Scientist: The target is the RusA family crossover junction endodeoxyribonuclease from Faecalibaculum rodentium: MSQVEFSIPGDPCAKGRPRFIRATGQVMTPEKTANYEQLVKLSYLQQVERDKPLTGPLVAKIYANFAIPKSVSKKRQQRMMSRQEYPQKRPDADNLAKIVLDALNGIAYADDKEIVCLEVRKFWAEVPCVDVVLREI

The starting minibinder is: NKKKEKREEALEKAANSLIHFSAAINLYEAYIENKESSEEEVEQALKIAKYKFKKFLKNLEKFLKAQ

Structure prediction before any mutation:
């Protein structure tokens, strides 16, 4: 039973929604989303030392930590830190999961179809990041 | 059978290291083209690429010696 963990620094970003298809049939991926996929790959390659890819079936856990705004009251910051409030902001949980898991295809595992259990959570935190856990069942 | 298993294991590790090297090189190229990239991101991609290439060479040597 192998498990890997790594953290993607910075604000959680989502892969952009597919837009109307151009006359060429090309679907455009927003530039910001493409940069986040690069950061996911870099974070994995930097933090995880493995000689072989993970093999399914896999469990994936993706915890998105959003920065607590400094502009809100200390009372509200306390509620956010104690998980009495949750972020209701972009990226959507499913979009974040898709970006993270797509970025790891062919690198951490052969294909994200091997993931049979997926957990995505959003939290407020002092330091923004996305924490990822991948585990072989 | 143990020699054959060690040889196959070394080849598997070499292949994985080569895949990761290629991914790191692609990241390096993407960061150079992206005006939003930091110098740290470019340097880290290159550092990872060098490290993975060294691992590839080490595992390839093990594979060749196991013949």
């Amino acid at each position: 039973m192998s498990q890997v963990e790594f953290s993607i620094p910075g604000d959680p970003c989502a892969k952009g929604r597919p837009r109307f298809i151009r006359a060429t049939g090309q679907v455009m991926t927003p530039e910001k989303t493409a940069n986040y996929e690069q950061l996911v790959k870099l974070s994995y390659l930097q933090q995880v030392e493995r000689d072989k890819p993970l093999t399914g079936p896999l469990v994936a856990k993706i915890y998105a930590n959003f920065a607590i705004p400094k502009s809100v009251s200390k009372k509200r910051q306390q509620r956010m830190m104690s998980r009495q409030e949750y972020p209701q902001k972009r990226p959507d949980a499913d979009n974040l999961a898709k970006i993270v898991l797509d970025a790891l295809n062919g690198i951490a595992y052969a294909d994200d179809k091997e993931i049979v259990c997926l957990e995505v959570r959003k939290f407020w935190a002092e330091v923004p990041c996305v924490d990822v856990v991948l585990r072989e069942i | 059978n143990k020699k054959k298993e060690k040889r196959e294991e070394a080849l598997e590790k070499a292949a994985n290291s080569l895949i990761h090297f290629s991914a790191a090189i692609n990241l390096y190229e993407a960061y150079i083209e992206n005006k939003e990239s930091s110098e740290e991101e470019v340097e880290q991609a290159l550092k990872i690429a060098k490290y993975k290439f060294k691992k590839f060479l080490k595992n390839l040597e093990k594979f060749l010696k196991a013949q």

Colleague: Every structure and outcome here comes from a model's predictions, with nothing measured in a lab.

Scientist: What do N16R and Y31T do to the starting binder?

Colleague: They are predicted to be very harmful. Binder N16 hydrogen-bonds to the backbone of target R50 and D51, while binder Y31 lies against target Q38 and L42. The model cannot place the variant reliably, and the blame cannot be assigned to either mutation.

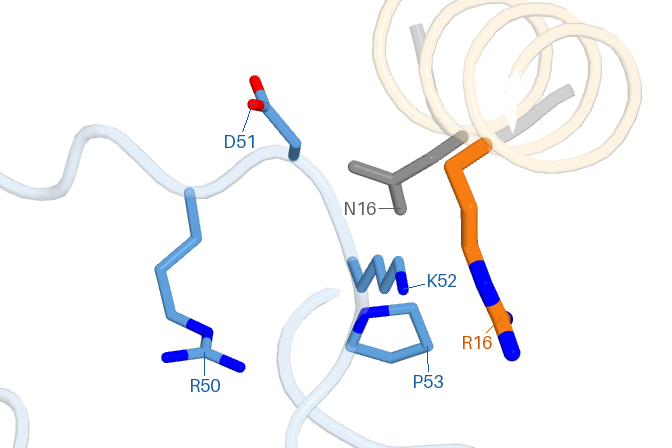
N16R is overlaid on the earlier pose near target R50, D51 and K52, with the old side chain gray, the new one orange and target residues blue. These views use one predicted model apiece and draw its polar contacts as dashes; the description keeps to bonds found in a majority of the models.

Scientist: What about E12R, H20R, N34D and K55R together?

Colleague: That ranks far worse, with no dependable binding mode. Originally, binder E12 forms a salt bridge with target K52, and binder K55 with target E49 and D51. Binder H20 touches target L45 and I107, and binder N34 hydrogen-bonds to target N35. Reversing the charge at position 12 is one possible cause.

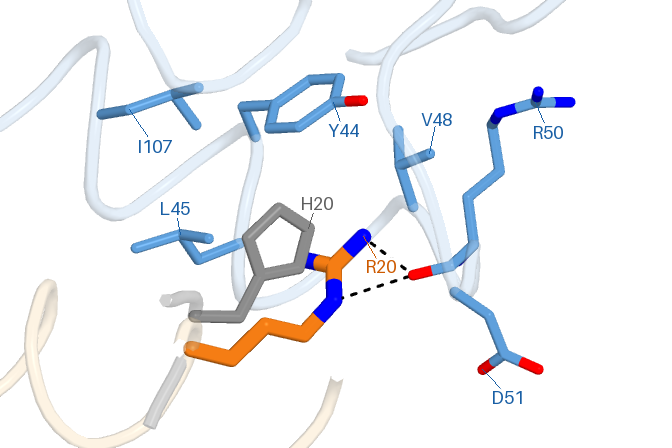
H20R is shown with target Y44, L45 and I107.

Scientist: And E12R paired with H20D?

Colleague: By the model, it is far less likely to bind, and its placement is uncertain. Arginine might repel target K52, and aspartate would put a charge beside hydrophobic target L45 and I107, but this step doesn't separate the two.

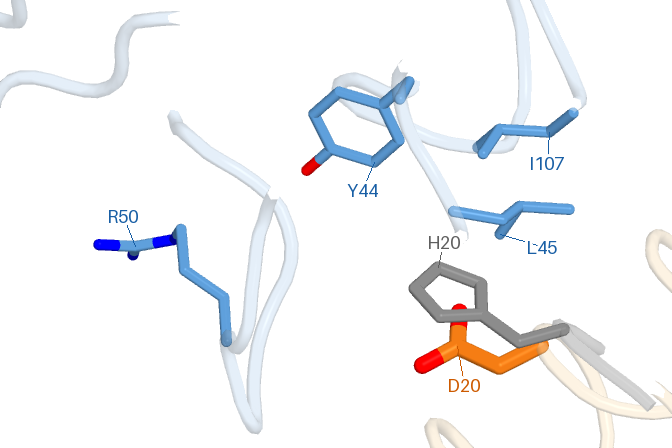
H20D is overlaid on the earlier pose beside target L45 and I107.

Scientist: How do N16Y, L27Y, Q44H and K55Y fare?

Colleague: They are predicted to destabilize the complex greatly. Besides altering binder N16, they replace L27, which nestles among target Q38, K41 and L42, and Q44, which hydrogen-bonds to target Q46. Tyrosine also cannot make the salt bridges of binder K55. Without a trustworthy structure, the cause stays open.

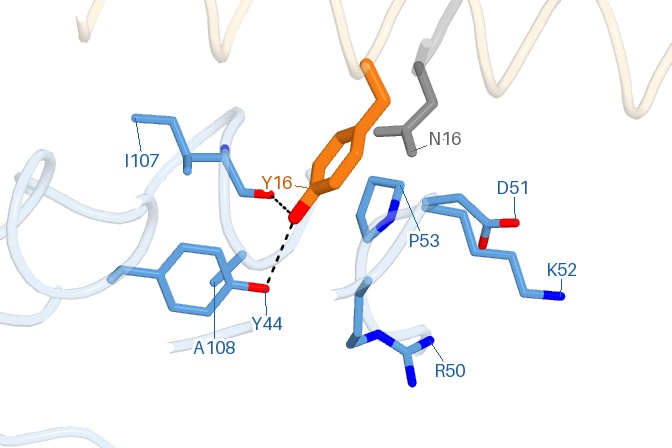
N16Y appears among target D51, K52, P53 and I107.

Scientist: What does H20W do alone?

Colleague: It ranks worse. Histidine contacts target L45 and I107 and hydrogen-bonds to the latter's backbone. With tryptophan the binder docks differently, and this residue meets target E5, F6, D131 and V133. The double ring may be too bulky for the original site.

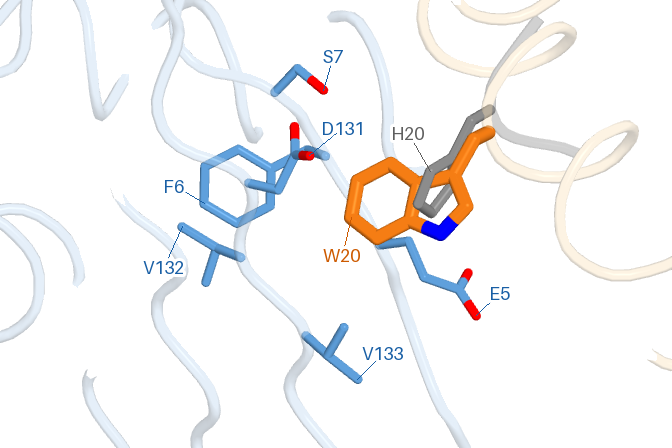
H20W is shown near target E5, F6, D131 and V133, with the old binder overlaid on the new pose.

Scientist: And A30G, in the first helix?

Colleague: The modelled interface deteriorates sharply, leaving no reliable arrangement. The alanine only grazes target Q38, so contacts hardly explain this. Glycine's flexibility may weaken the helix.

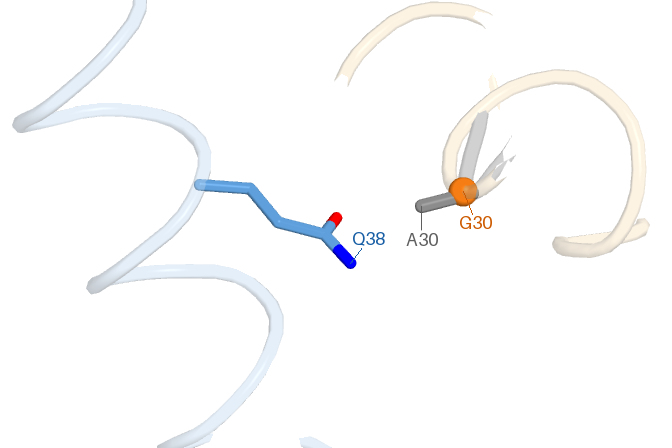
A30G is overlaid on the earlier pose next to target Q38.

Scientist: What happens with N34F, in the binder's loop?

Colleague: It is predicted to be very harmful. Phenylalanine's side chain cannot reproduce the hydrogen bond to target N35 and may suit those polar surroundings poorly, though its own contacts are too uncertain to read.

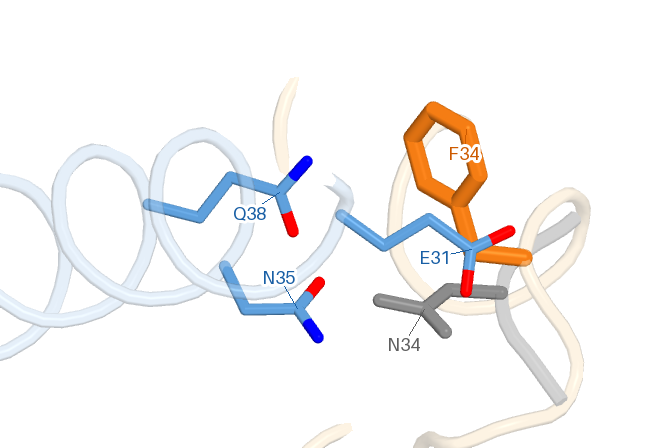
N34F is shown with target E31, N35 and Q38.

Scientist: How about A23M?

Colleague: That ranks far worse, and the model finds no convincing fit. Binder A23 rests directly against target I107, so there may be no room for a longer side chain.

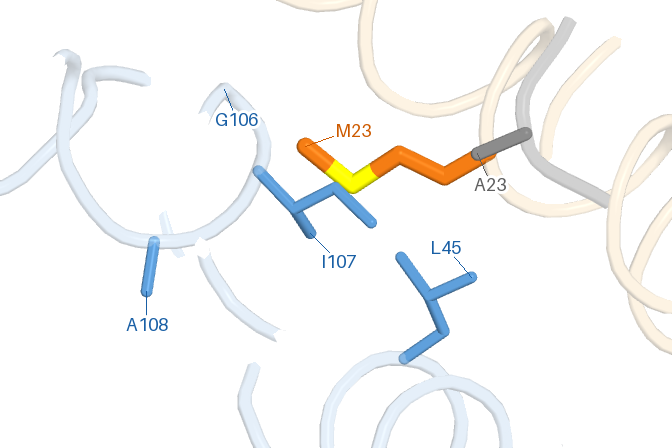
A23M is overlaid on the earlier pose near target L45, G106 and I107.

Scientist: What comes of I19V with N34Y?

Colleague: The pair is predicted to destabilize the complex. Binder position 19 just brushes target G106 with either residue. At position 34, the hydrogen bond to target N35 gives way to packing against target A34. That seems the likelier cost, although the mutations aren't isolated.

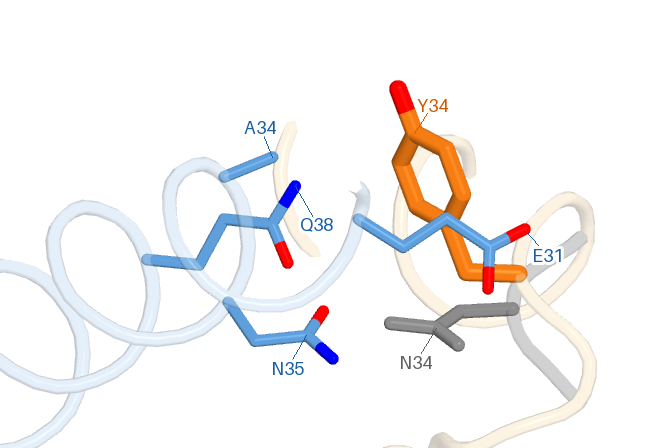
N34Y appears beside target E31, A34, N35 and Q38.

Scientist: And A23L?

Colleague: By the model, this variant is far less likely to bind, and it has no clear docking position. Leucine is hydrophobic like target I107, but as with methionine, size is probably the obstacle. The starting design remains the running best.

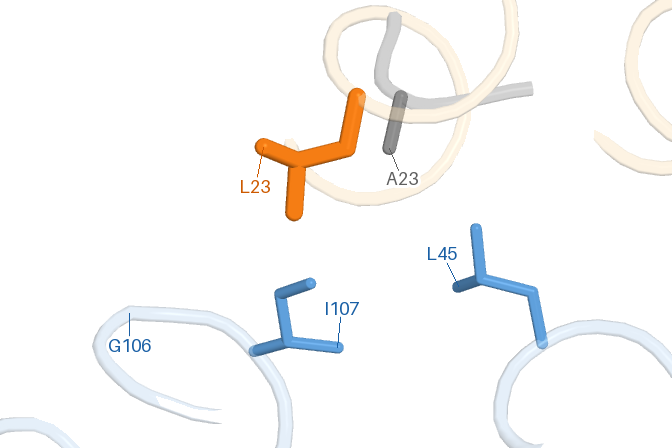
A23L is shown with target L45, G106 and I107.

Scientist: What does N16Y do by itself?

Colleague: The modelled interface improves, making this the running best. Asparagine's hydrogen bonds to the backbone of target R50 and D51 go, but tyrosine keeps the packing against target D51 and K52, extends it to P53, and hydrogen-bonds to the backbone of target I107. A broad ring with a polar tip seems to suit these loops. The earlier setback involving N16Y therefore probably arose from its companions or the combination.

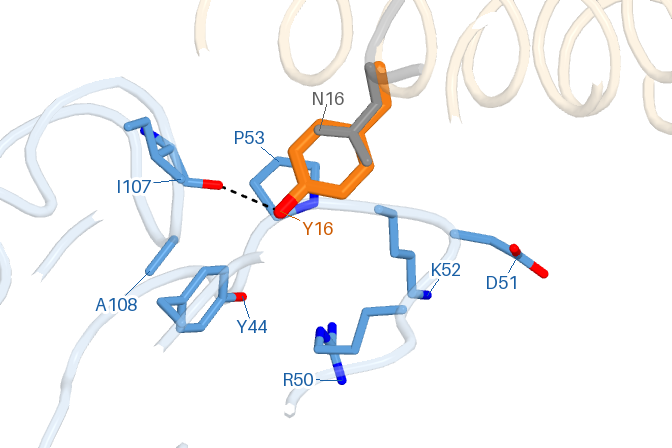
N16Y is shown with target D51, K52, P53 and I107.

Scientist: With Y16 carried forward, what about Y51F and K55I?

Colleague: They are predicted to be harmful. Phenylalanine still lies against target E49 but lacks tyrosine's hydrogen bond, and isoleucine gives up the salt bridges to target E49 and D51. Binder Q44 also loses its bond to target Q46, while binder K52 gains contact with target L45. The acidic patch appears to prefer polar partners.

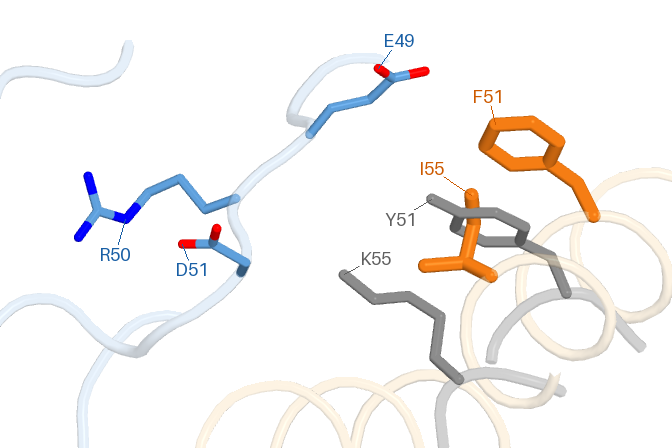
Y51F and K55I appear near target E49, R50 and D51.

Scientist: And E9D together with H20I?

Colleague: That ranks better, so both join the running best. Binder position 9 has no lasting target contact before or after. Isoleucine keeps the packing against target L45 and I107 without histidine's hydrogen bond, plausibly a better match for that hydrophobic surface, though it isn't tested alone. Meanwhile, binder K52 gains a hydrogen bond to the backbone of target L45, and binder K13 loses its salt bridge to target D51.

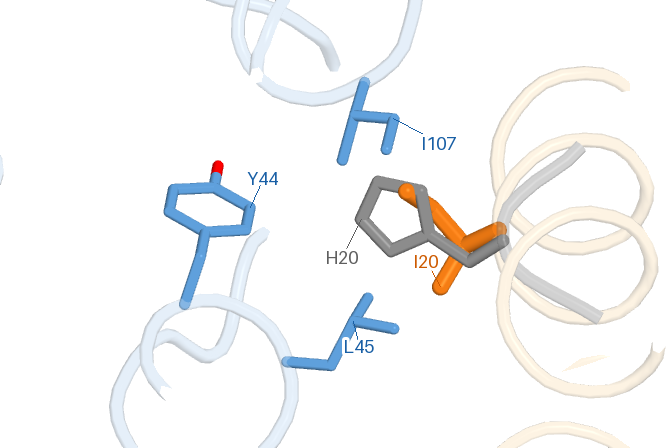
H20I is shown beside target Y44, L45 and I107.

Scientist: What is the effect of Y16Q, A24L, L27F and E36V?

Colleague: The modelled interface deteriorates severely, and the binder cannot be placed with confidence. The set removes the ring of binder Y16, enlarges A24 near target L45, enlarges L27 against target Q38, K41 and L42, and replaces E36, which by now touches target P18. Lost packing and crowding could both contribute.

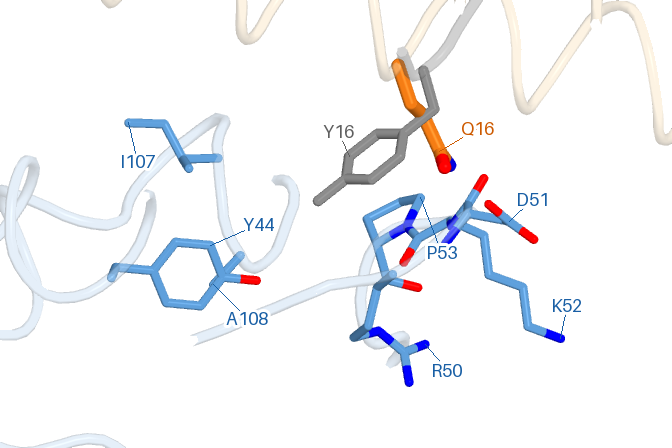
Y16Q is overlaid on the earlier pose near target D51, K52, P53 and I107.

Scientist: How does I48V fare, in the second helix?

Colleague: It is predicted to be helpful and is carried forward. Isoleucine touches target L42, L45 and Q46, and valine keeps the latter two. Binder Y31 also gains a hydrogen bond to the backbone of target Q38, so the smaller side chain may let the helices settle more snugly.

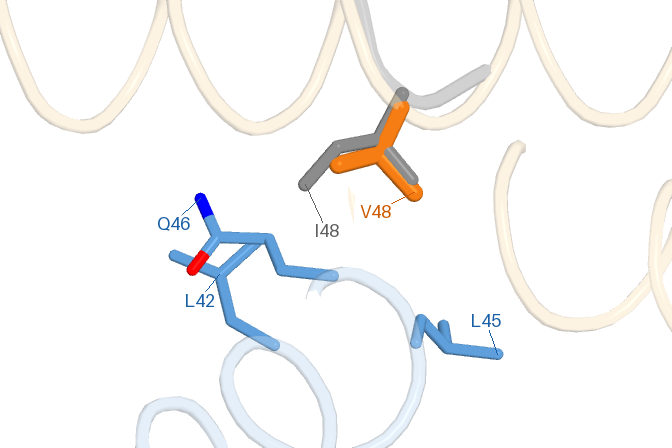
I48V appears with target L42, L45 and Q46.

Scientist: And Y51R?

Colleague: It is predicted to be harmless, ranking about the same, so the running best keeps tyrosine. In place of tyrosine's hydrogen bond and packing with target E49, arginine makes a salt bridge there and bonds to the backbone of target L45 and Q46. Binder K52 gains a salt bridge to target E49 as binder K55 loses its own, so the changes may cancel.

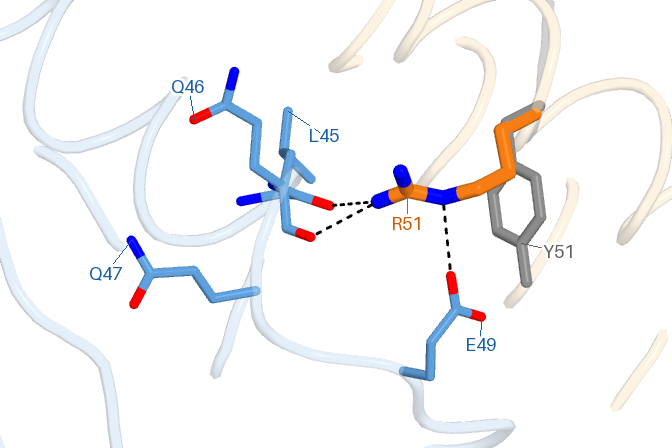
Y51R is shown with target L45, Q46 and E49.

Scientist: What about K2T, Q44L, Y51R and K55R together?

Colleague: They are predicted to stabilize the complex and become part of the running best. Binder position 2 makes no steady contact either way. Leucine at 44 trades a hydrogen bond to target Q46 for packing against target L42 and Q46. Binder R51 again reaches the target backbone, and both it and binder K52 pair with target E49. Binder R55 keeps only the salt bridge to target D51. Since Y51R alone is neutral, the gain presumably needs at least one of the others, but none can be singled out.

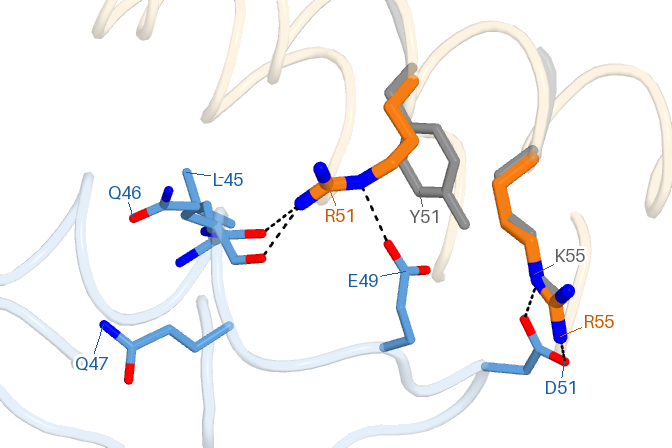
Y51R and K55R appear with target L45, Q46, E49 and D51.

Scientist: Which design is best overall?

Colleague: That one, which ranks far better than the start and has a confidently predicted interface. It carries K2T, E9D, N16Y, H20I, Q44L, I48V, Y51R and K55R: NTKKEKREDALEKAAYSLIIFSAAINLYEAYIENKESSEEEVELALKVAKRKFKRFLKNLEKFLKAQ

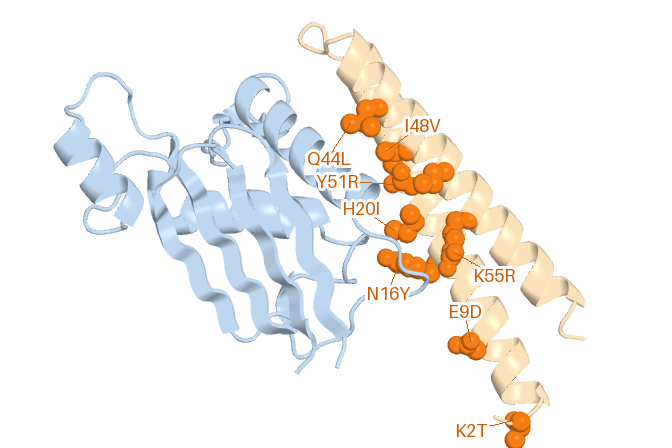
The whole final complex is shown with the target pale blue, the binder pale orange and side chains that differ from the start as orange spheres.

Scientist: So what does this target want from a binder?

Colleague: The predictions favor modestly sized hydrophobic side chains over target L42, L45 and I107, supplied by binder I20, A23, L27, L44 and V48. On one side, they favor tyrosine at binder position 16, spanning the target's loops at P53 and I107. On the other, the best design keeps binder Y31 against target Q38 and L42, and polar N34 bonded to target N35. Its positively charged R51, K52 and R55 face acidic target E49 and D51. Only N16Y and I48V show a predicted benefit in isolation.

The predictions argue against enlarging binder A23, or placing tryptophan at 20, glycine at 30 or an aromatic ring at 34. With less certainty, because those mutations come in groups, they also disfavor a charge at binder position 20, arginine at 12, and nonpolar residues at both 51 and 55.